# A minibinder against integration host factor subunit beta

A helical isoleucine lay at the center of this site, where both the first and second helices of an 80-residue minibinder met it. It belonged to the target, integration host factor subunit beta from an unclassified Candidatus Hydrogenedentes. All structures and effects on binding were computed, and none was tested by experiment.

Target sequence: MVKEELVEEIAKSLNLTKFEAHNIFDAAIESIKEMLEEGKKIEIREFGTFSAVMRKPKLGRIISTGGTVKIPARMAPKFLPGKILKDLVNQGISTKSEVIKTSSEK

Starting binder: GEDEDEEVNEQGLSRKQRRAIMILAILGRIIAQIARGKPRRRMILRIVLNKLRELRRKAPKRLKRIVNEAIREIEEALNQ

The predicted pose of the binder on its target:
């Protein structure tokens, strides 16, 4: 998925213009890049903490061909989610199986 | 299909819409933390703020809390 497809999906989902969504996304990305260049973290209380790490280059596998490819060094955001986000993901992924037991106190 | 079987149909929001609201809230809070001295980012924050206020009305309780925190932080950044 490329950046423009993500921006269009956000725009359609939230009834933003494509221009607005693009500007918001770019501003956030540039903000993250600046914080990373300064060695700072982006803390979003009760939601999680954004930090960035340099991913070193490595050899990846190409499943369709069985060969290898060089994956270059790149900056990657690291997100340490807070409890609220973790709970929301579990509700969306977990069904009526094991997790329901912990929420069935009533 | 592209629609999840585990979609929660609370207040008429799709799973994609709930994710997008959360992403917007995160983006706004990211921008707010480094908006000091950056007029363009402050203008973008106003756009985000207006949209989050609009979307808050449809958000379920847990997502509404996340949206409210983003709104508070953006307002604080804009009030400097």
């Amino acid at each position: 998925m490329v950046k423009e497809e993500l921006v269009e999906e956000i725009a359609k989902s939230l009834n933003l213009t494509k221009f607005e969504a693009h500007n918001i996304f770019d501003a956030a990305i540039e903000s993250i890049k600046e914080m990373l260049e300064e060695g700072k973290k982006i803390e979003i209380r009760e939601f999680g903490t954004f930090s960035a790490v340099m991913r070193k280059p490595k050899l990846g596998r190409i499943i369709s061909t069985g060969g290898t490819v060089k994956i270059p060094a790149r900056m990657a955001p690291k997100f340490l989610p807070g409890k609220i986000l973790k709970d929301l993901v579990n509700q969306g992924i977990s069904t009526k199986s094991e997790v329901i037991k912990t929420s069935s106190e009533k | 299909g592209e629609d999840e079987d585990e979609e929660v149909n609370e207040q008429g929001l799709s799973r994609k819409q709930r994710r997008a609201i959360m992403i917007l809230a995160i983006l706004g809070r990211i921008i707010a933390q480094i908006a000091r001295g950056k007029p363009r980012r402050r203008m973008i924050l106003r756009i985000v703020l207006n949209k989050l206020r609009e979307l808050r009305r449809k958000a379920p309780k847990r997502l509404k809390r996340i949206v409210n925190e983003a709104i508070r932080e953006i307002e604080e950044a804009l009030n400097q």

That isoleucine, target I24, sat in a nonpolar stretch running from target L14 past F25 and A28 to I32, I44 and F47. Binder helix 1 followed this stretch, helix 2 lay beside it, and helix 3 reached the area around target E46. Every substitution below was made in the binder, on the best design so far, called the baseline.

## Helix 1 and the nonpolar stretch

In trial 1, L24M/Q33G was computed to be neutral. Methionine rested against target L14 and I24 as leucine had. Glycine gave up the glutamine's contact with target I42 and its hydrogen bond to the target E43 backbone, suggesting that neither was essential. The starting design remained the baseline.

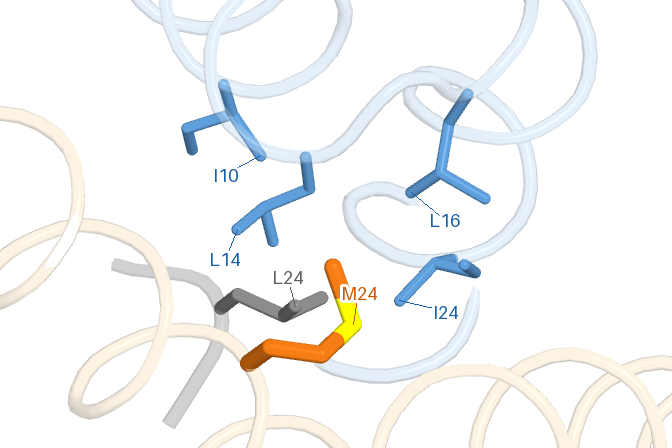
L24M beside target I10, L14, L16 and I24, with the old side chain gray, the new one orange and target residues blue. Dashes in these pictures mark polar contacts in a single prediction; the description keeps to bonds found in a majority of the models.

Trial 2, E6P/L24K/I30T, was strongly disfavored by the calculation and dropped. The variant could not be placed reliably on the target. Binder E6, in a loop, had made no lasting contact, whereas L24 had covered target L14 and I24, and I30 had covered target A28, I32, I42 and I44. Putting charge and polarity on those nonpolar surfaces was the likely cause, though no substitution was tested alone.

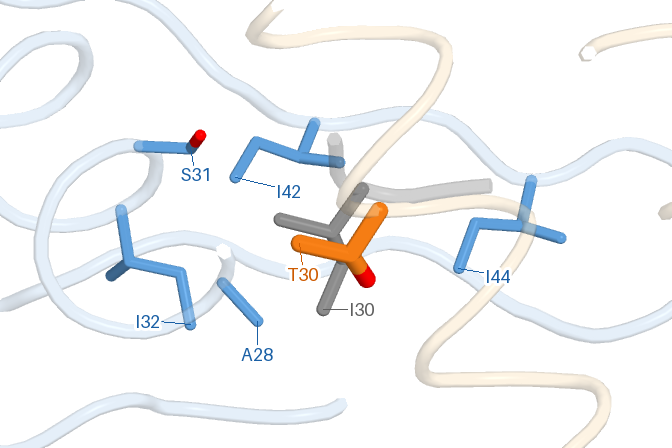
I30T, with the variant laid onto the earlier pose, near target A28, I32, I42 and I44.

Q17R/L24M, in trial 3, was predicted to be harmless but brought no gain, so the baseline stood. Arginine replaced packing against target S13 with a hydrogen bond to its backbone. Methionine again preserved the leucine's contacts.

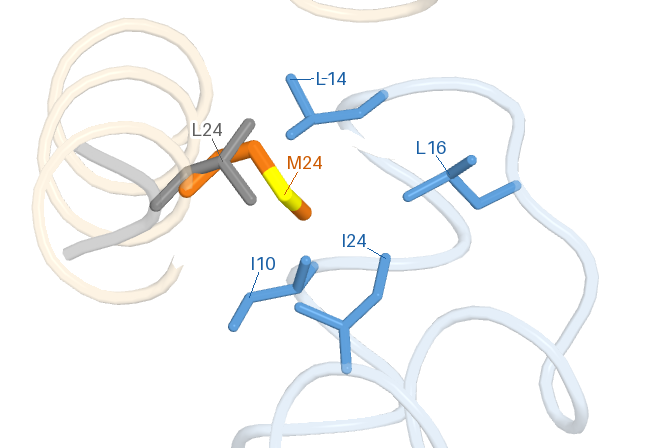
L24M among target I10, L14, L16 and I24.

## Around target S31 and E34

For trial 4, E6D/K38L was neither favored nor disfavored by the calculation and was not kept. Position 6 stayed off the target. Leucine removed the salt bridge from binder loop residue K38 to target E34, which therefore looked dispensable, while binder R41 gained a hydrogen bond to target S31.

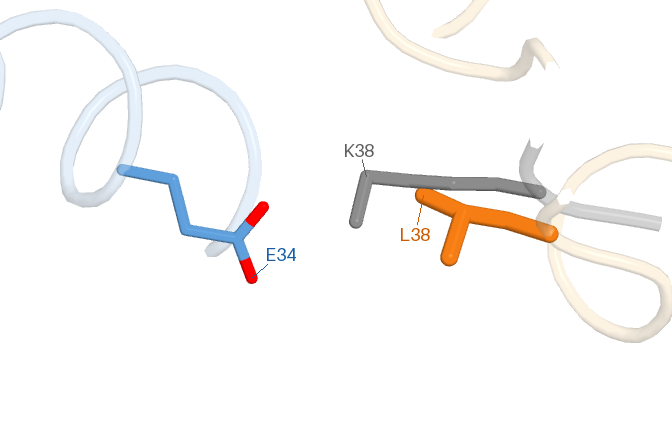
K38L and target E34.

In trial 5, I31Y/Q33S was computed to be highly unfavorable and was discarded. Tyrosine retained target A27 and A28 but lost the isoleucine's contact with target I24. Serine lost target I42 and E43. Binder R41 no longer paired with target E34, although binder K51 picked up target L14. Since glycine had been tolerated at 33, a ring too bulky for position 31 was the likelier problem.

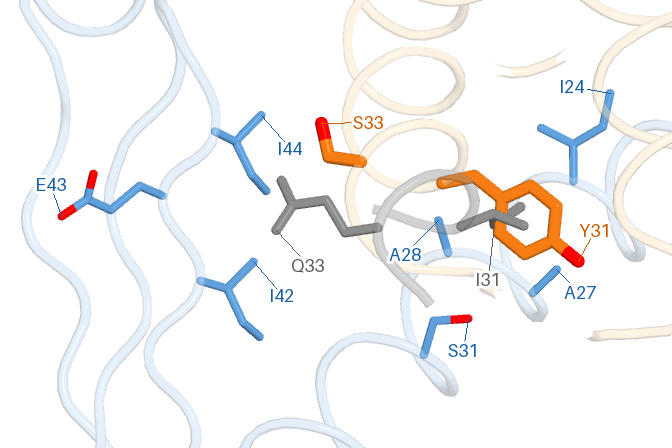
I31Y/Q33S with target I24, A27, A28, I42 and E43.

Trial 6, Q33E/R41K, was predicted to make no real difference and left the baseline alone. Glutamate lay against target M35 instead of I42 and E43. On helix 2, lysine conserved the positive charge and the salt bridge to target E34, adding a hydrogen bond to target S31.

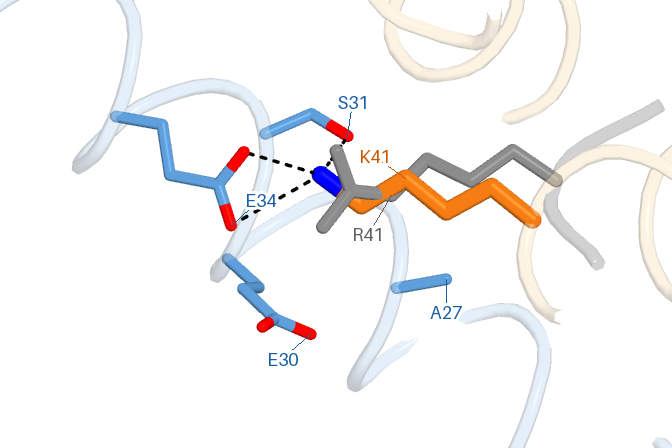
R41K near target A27, E30, S31 and E34.

## The flanks of the site

The calculation was indifferent to M22K/E73L in trial 7, and neither substitution was retained. Binder M22 had only grazed target F47, L85 and L88, as binder E73 on helix 3 had grazed target R45. Neither replacement held a contact, and there had probably been little to lose.

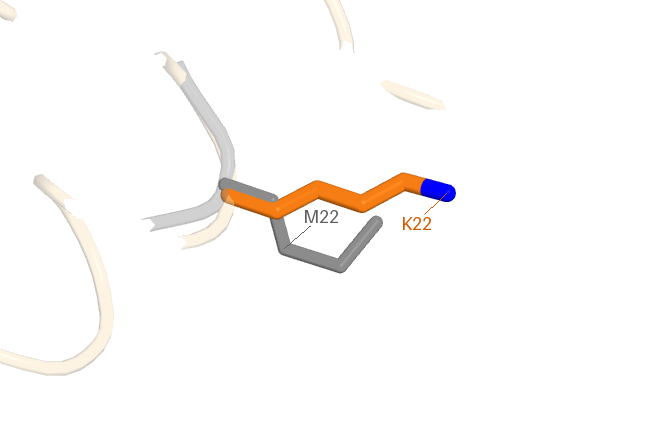
M22K, with the old binder laid onto the new pose.

In trial 8, Q17D/L55F was computed to be neutral and was set aside. Aspartate hydrogen-bonded to target S13, where glutamine had packed. On helix 2, phenylalanine met target L14 just as leucine had, so the larger side chain found no additional partner.

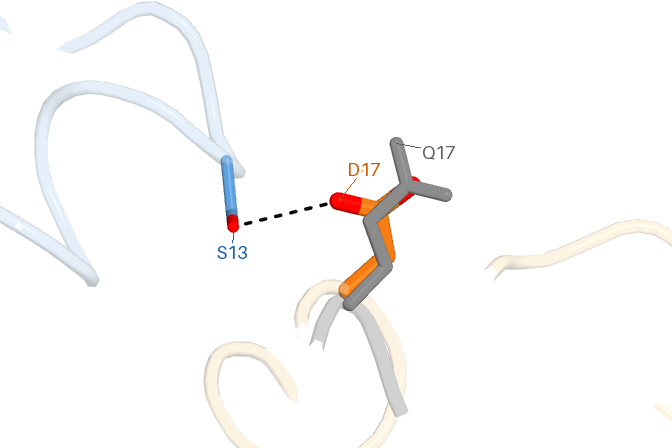
Q17D beside target S13, with the old binder laid onto the new pose.

In trial 9, A20Y/I21L was predicted to be helpful and became the baseline. On helix 1, alanine had reached only target L14, but tyrosine spread across target L6, E9, I10, S13 and L14. Binder K16 also gained a salt bridge to target E9. Position 21 skimmed target L14 before and after, so the ring's wider coverage of the target helix was the plausible explanation, although it was not isolated.

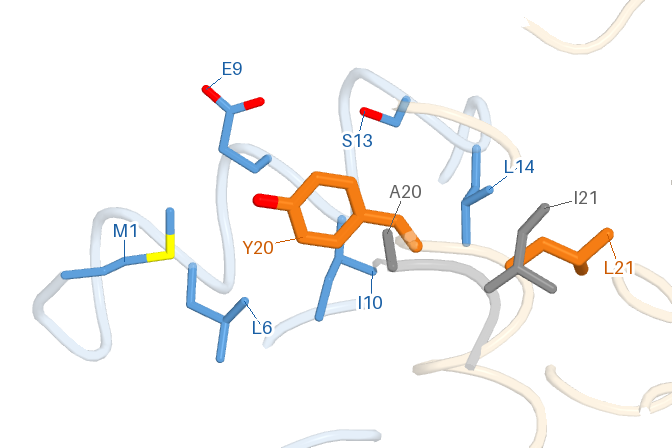
A20Y/I21L with target L6, E9, I10, S13 and L14.

## The central target helix and the R45–E46 loop

R29Q/E69R, in trial 10, had no appreciable computed effect and was not adopted. Glutamine stayed against target I44 but lost the arginine's hydrogen bond to the target R45 backbone. On helix 3, E69 had been near the like-charged target E46, and R69 now lay against the like-charged target R45, perhaps trading one repulsion for another.

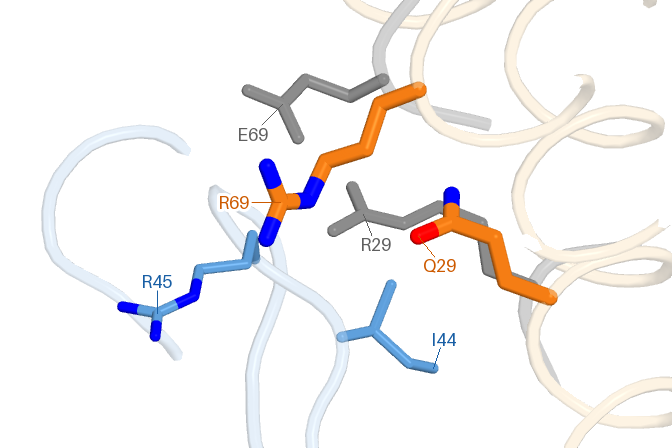
R29Q/E69R beside target I44 and R45.

Trial 11, I34S/R41Y, was predicted to be harmless without displacing the baseline. Serine kept the contacts with target S31 and M35, and both new side chains hydrogen-bonded to target E34. Tyrosine took over target A27 from binder I44. Binder R40 supplied the salt bridge to target E34 that R41 had made, which may have balanced the exchange.

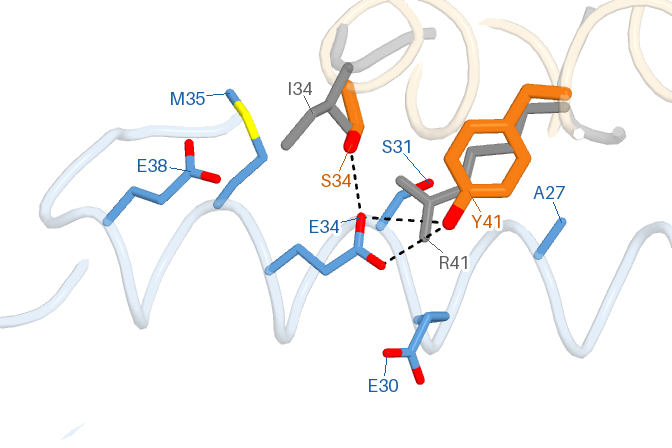
I34S/R41Y with target A27, S31, E34 and M35.

The calculation favored L27M/R29Q/I34A in trial 12, and all three helix 1 substitutions entered the baseline. Methionine met the same target I24, F25 and A28 as leucine, alanine still met target S31 and M35, and glutamine only brushed target I44 and R45. Binder I26 gained target I44 and binder E69 gained target R45, while binder M22 lost target L88. A flexible methionine and a smaller alanine may have let the helix settle differently, but the contacts did not single out a cause.

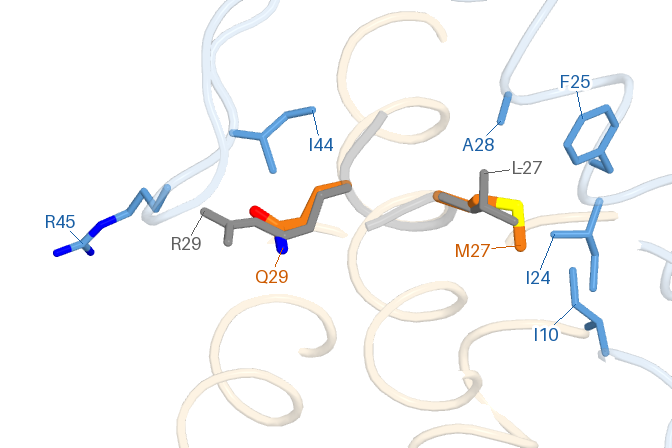
L27M/R29Q with target I24, F25, A28, I44 and R45.

In trial 13, I23T/E69R was computed to be favorable and was carried forward. Threonine lightly touched target I10, where isoleucine had had no regular partner. E69 had by then formed a salt bridge with target R45; arginine paired with target E46 instead, while still lying against the like-charged R45. The E46 pairing, absent when E69R appeared in trial 10, may have helped, but its effect could not be separated from that of I23T.

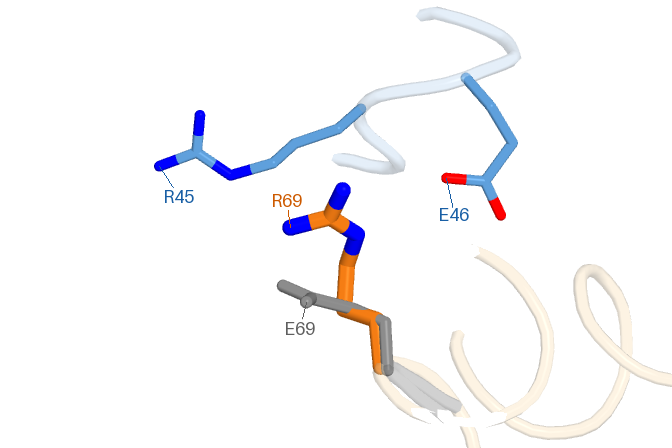
E69R with target R45 and E46.

## Helix 2 and the patch around target L14

M22Y/R41Q/I44L was predicted to be neutral in trial 14, so the baseline held. Tyrosine, unlike the methionine, lay on target F47 and hydrogen-bonded to the target E46 backbone. On helix 2, glutamine lost the salt bridge to target E34, and leucine kept target N23 and I24 but lost A27. Gains and losses may have cancelled.

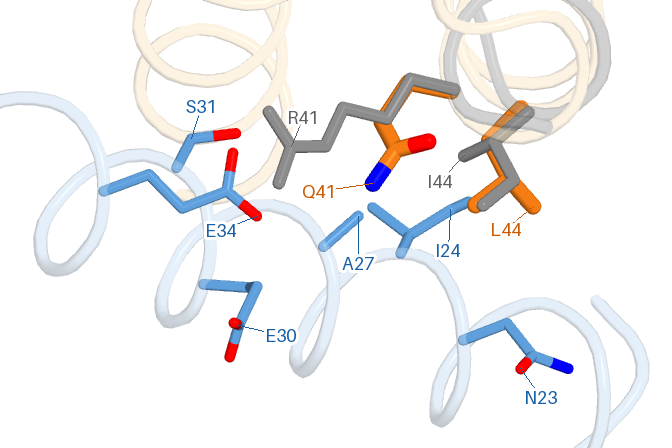
R41Q/I44L near target N23, I24, A27 and E34.

Trial 15, L55K/I66V, was computed to change little and was not kept. Lysine still lay against target L14, presumably through the nonpolar part of its side chain. On helix 3, the shorter valine preserved the contact with target E46.

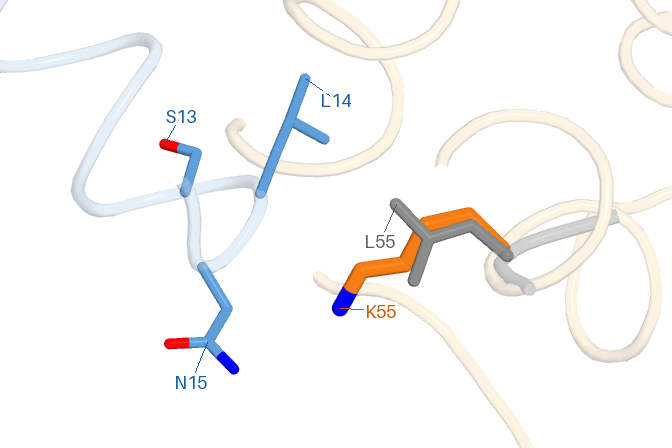
L55K beside target S13, L14 and N15.

In trial 16, Y20A/M27L/K51R was disfavored by the calculation and rejected. Alanine kept only target L14 from the tyrosine's broad patch, and leucine lost target F25. Arginine gave up the lysine's hydrogen bond to the target N15 backbone while adding packing on target L14. The result fitted a role for binder Y20 and M27, without showing which loss mattered most.

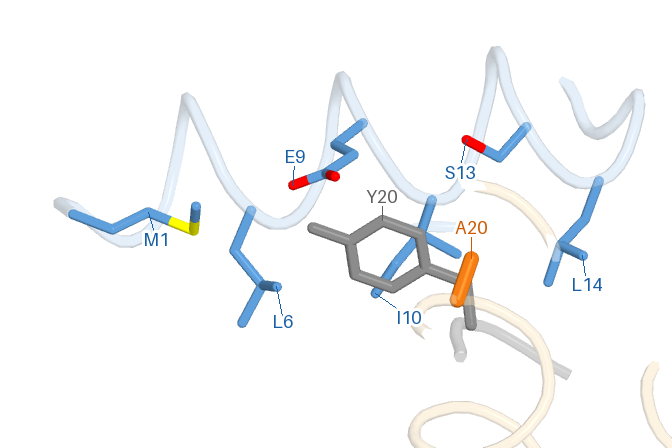
Y20A with target L6, E9, I10, S13 and L14.

## The far end of helix 1

A34G/R62M, in trial 17, was predicted to be neither helpful nor harmful, and the baseline was unchanged. Glycine reduced the alanine's contacts with target S31 and M35 to a glancing touch on M35, while binder R41 engaged target S31, possibly compensating. Position 62 on helix 3 had no stable partner before or after.

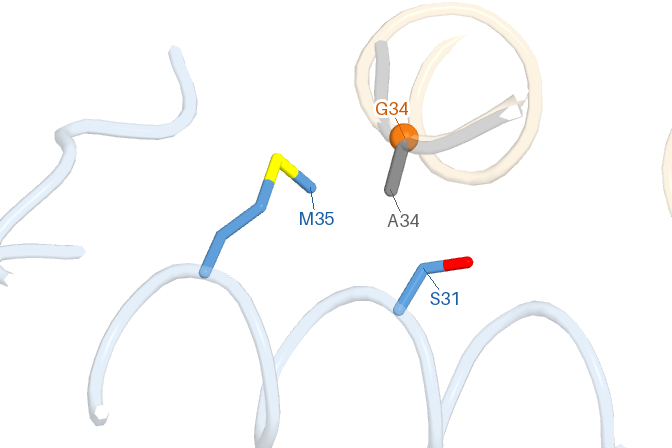
A34G beside target S31 and M35.

In trial 18, K16P/I30V/I31A was computed to be unfavorable and was dropped. Valine retained target A28, I32 and I44, but alanine at 31 lost target I24 and A28, keeping only A27. That thinner nonpolar packing was a likely cost. Position 16 made only marginal contacts either way, though proline could also have disturbed helix 1.

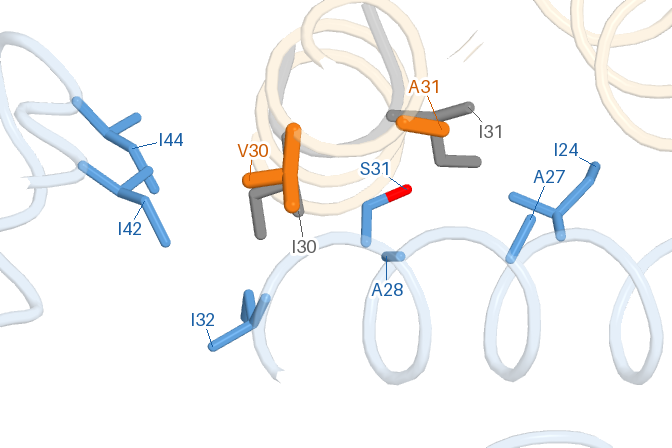
I30V/I31A with target I24, A27, A28, I32 and I44.

## The whole interface

The best design was the baseline from trial 13, carrying A20Y/I21L/I23T/L27M/R29Q/I34A/E69R. It was computed to be far more favorable than the start, and its interface was modeled with confidence.

Final binder: GEDEDEEVNEQGLSRKQRRYLMTLAIMGQIIAQAARGKPRRRMILRIVLNKLRELRRKAPKRLKRIVNRAIREIEEALNQ

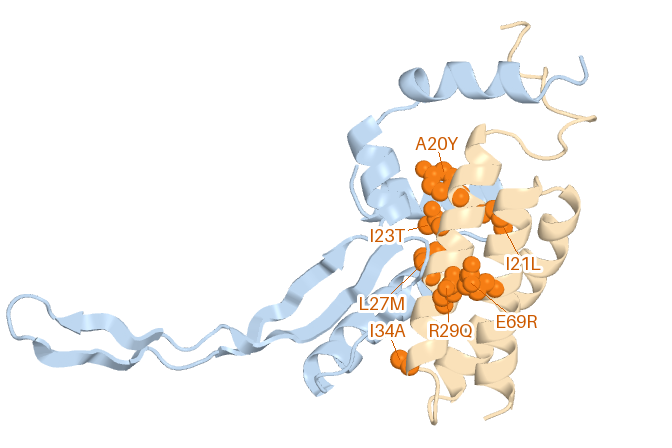
The final complex, with the target pale blue, the binder pale orange and side chains that differ from the start as orange spheres.

The predictions favored a continuous nonpolar face on binder helix 1. It comprised tyrosine at 20 over the target helix from L6 to L14, leucine or methionine at 24, methionine at 27 against target I24, F25 and A28, and isoleucines at 30 and 31. A small residue sufficed at 34. Binder I44 and V48 covered target I24 from helix 2, binder K51 bonded to the backbone of target L14 and N15, and binder R69 paired with target E46. These preferences were inferred from combined substitutions and modeled contacts.

Binder positions 17, 22, 38, 41 and 55 accepted varied side chains, and individual salt bridges to target E34 appeared expendable. The calculation disfavored combinations that put charged or polar residues at 24 and 30, made 31 much larger or smaller, or removed the ring at 20 together with the methionine at 27.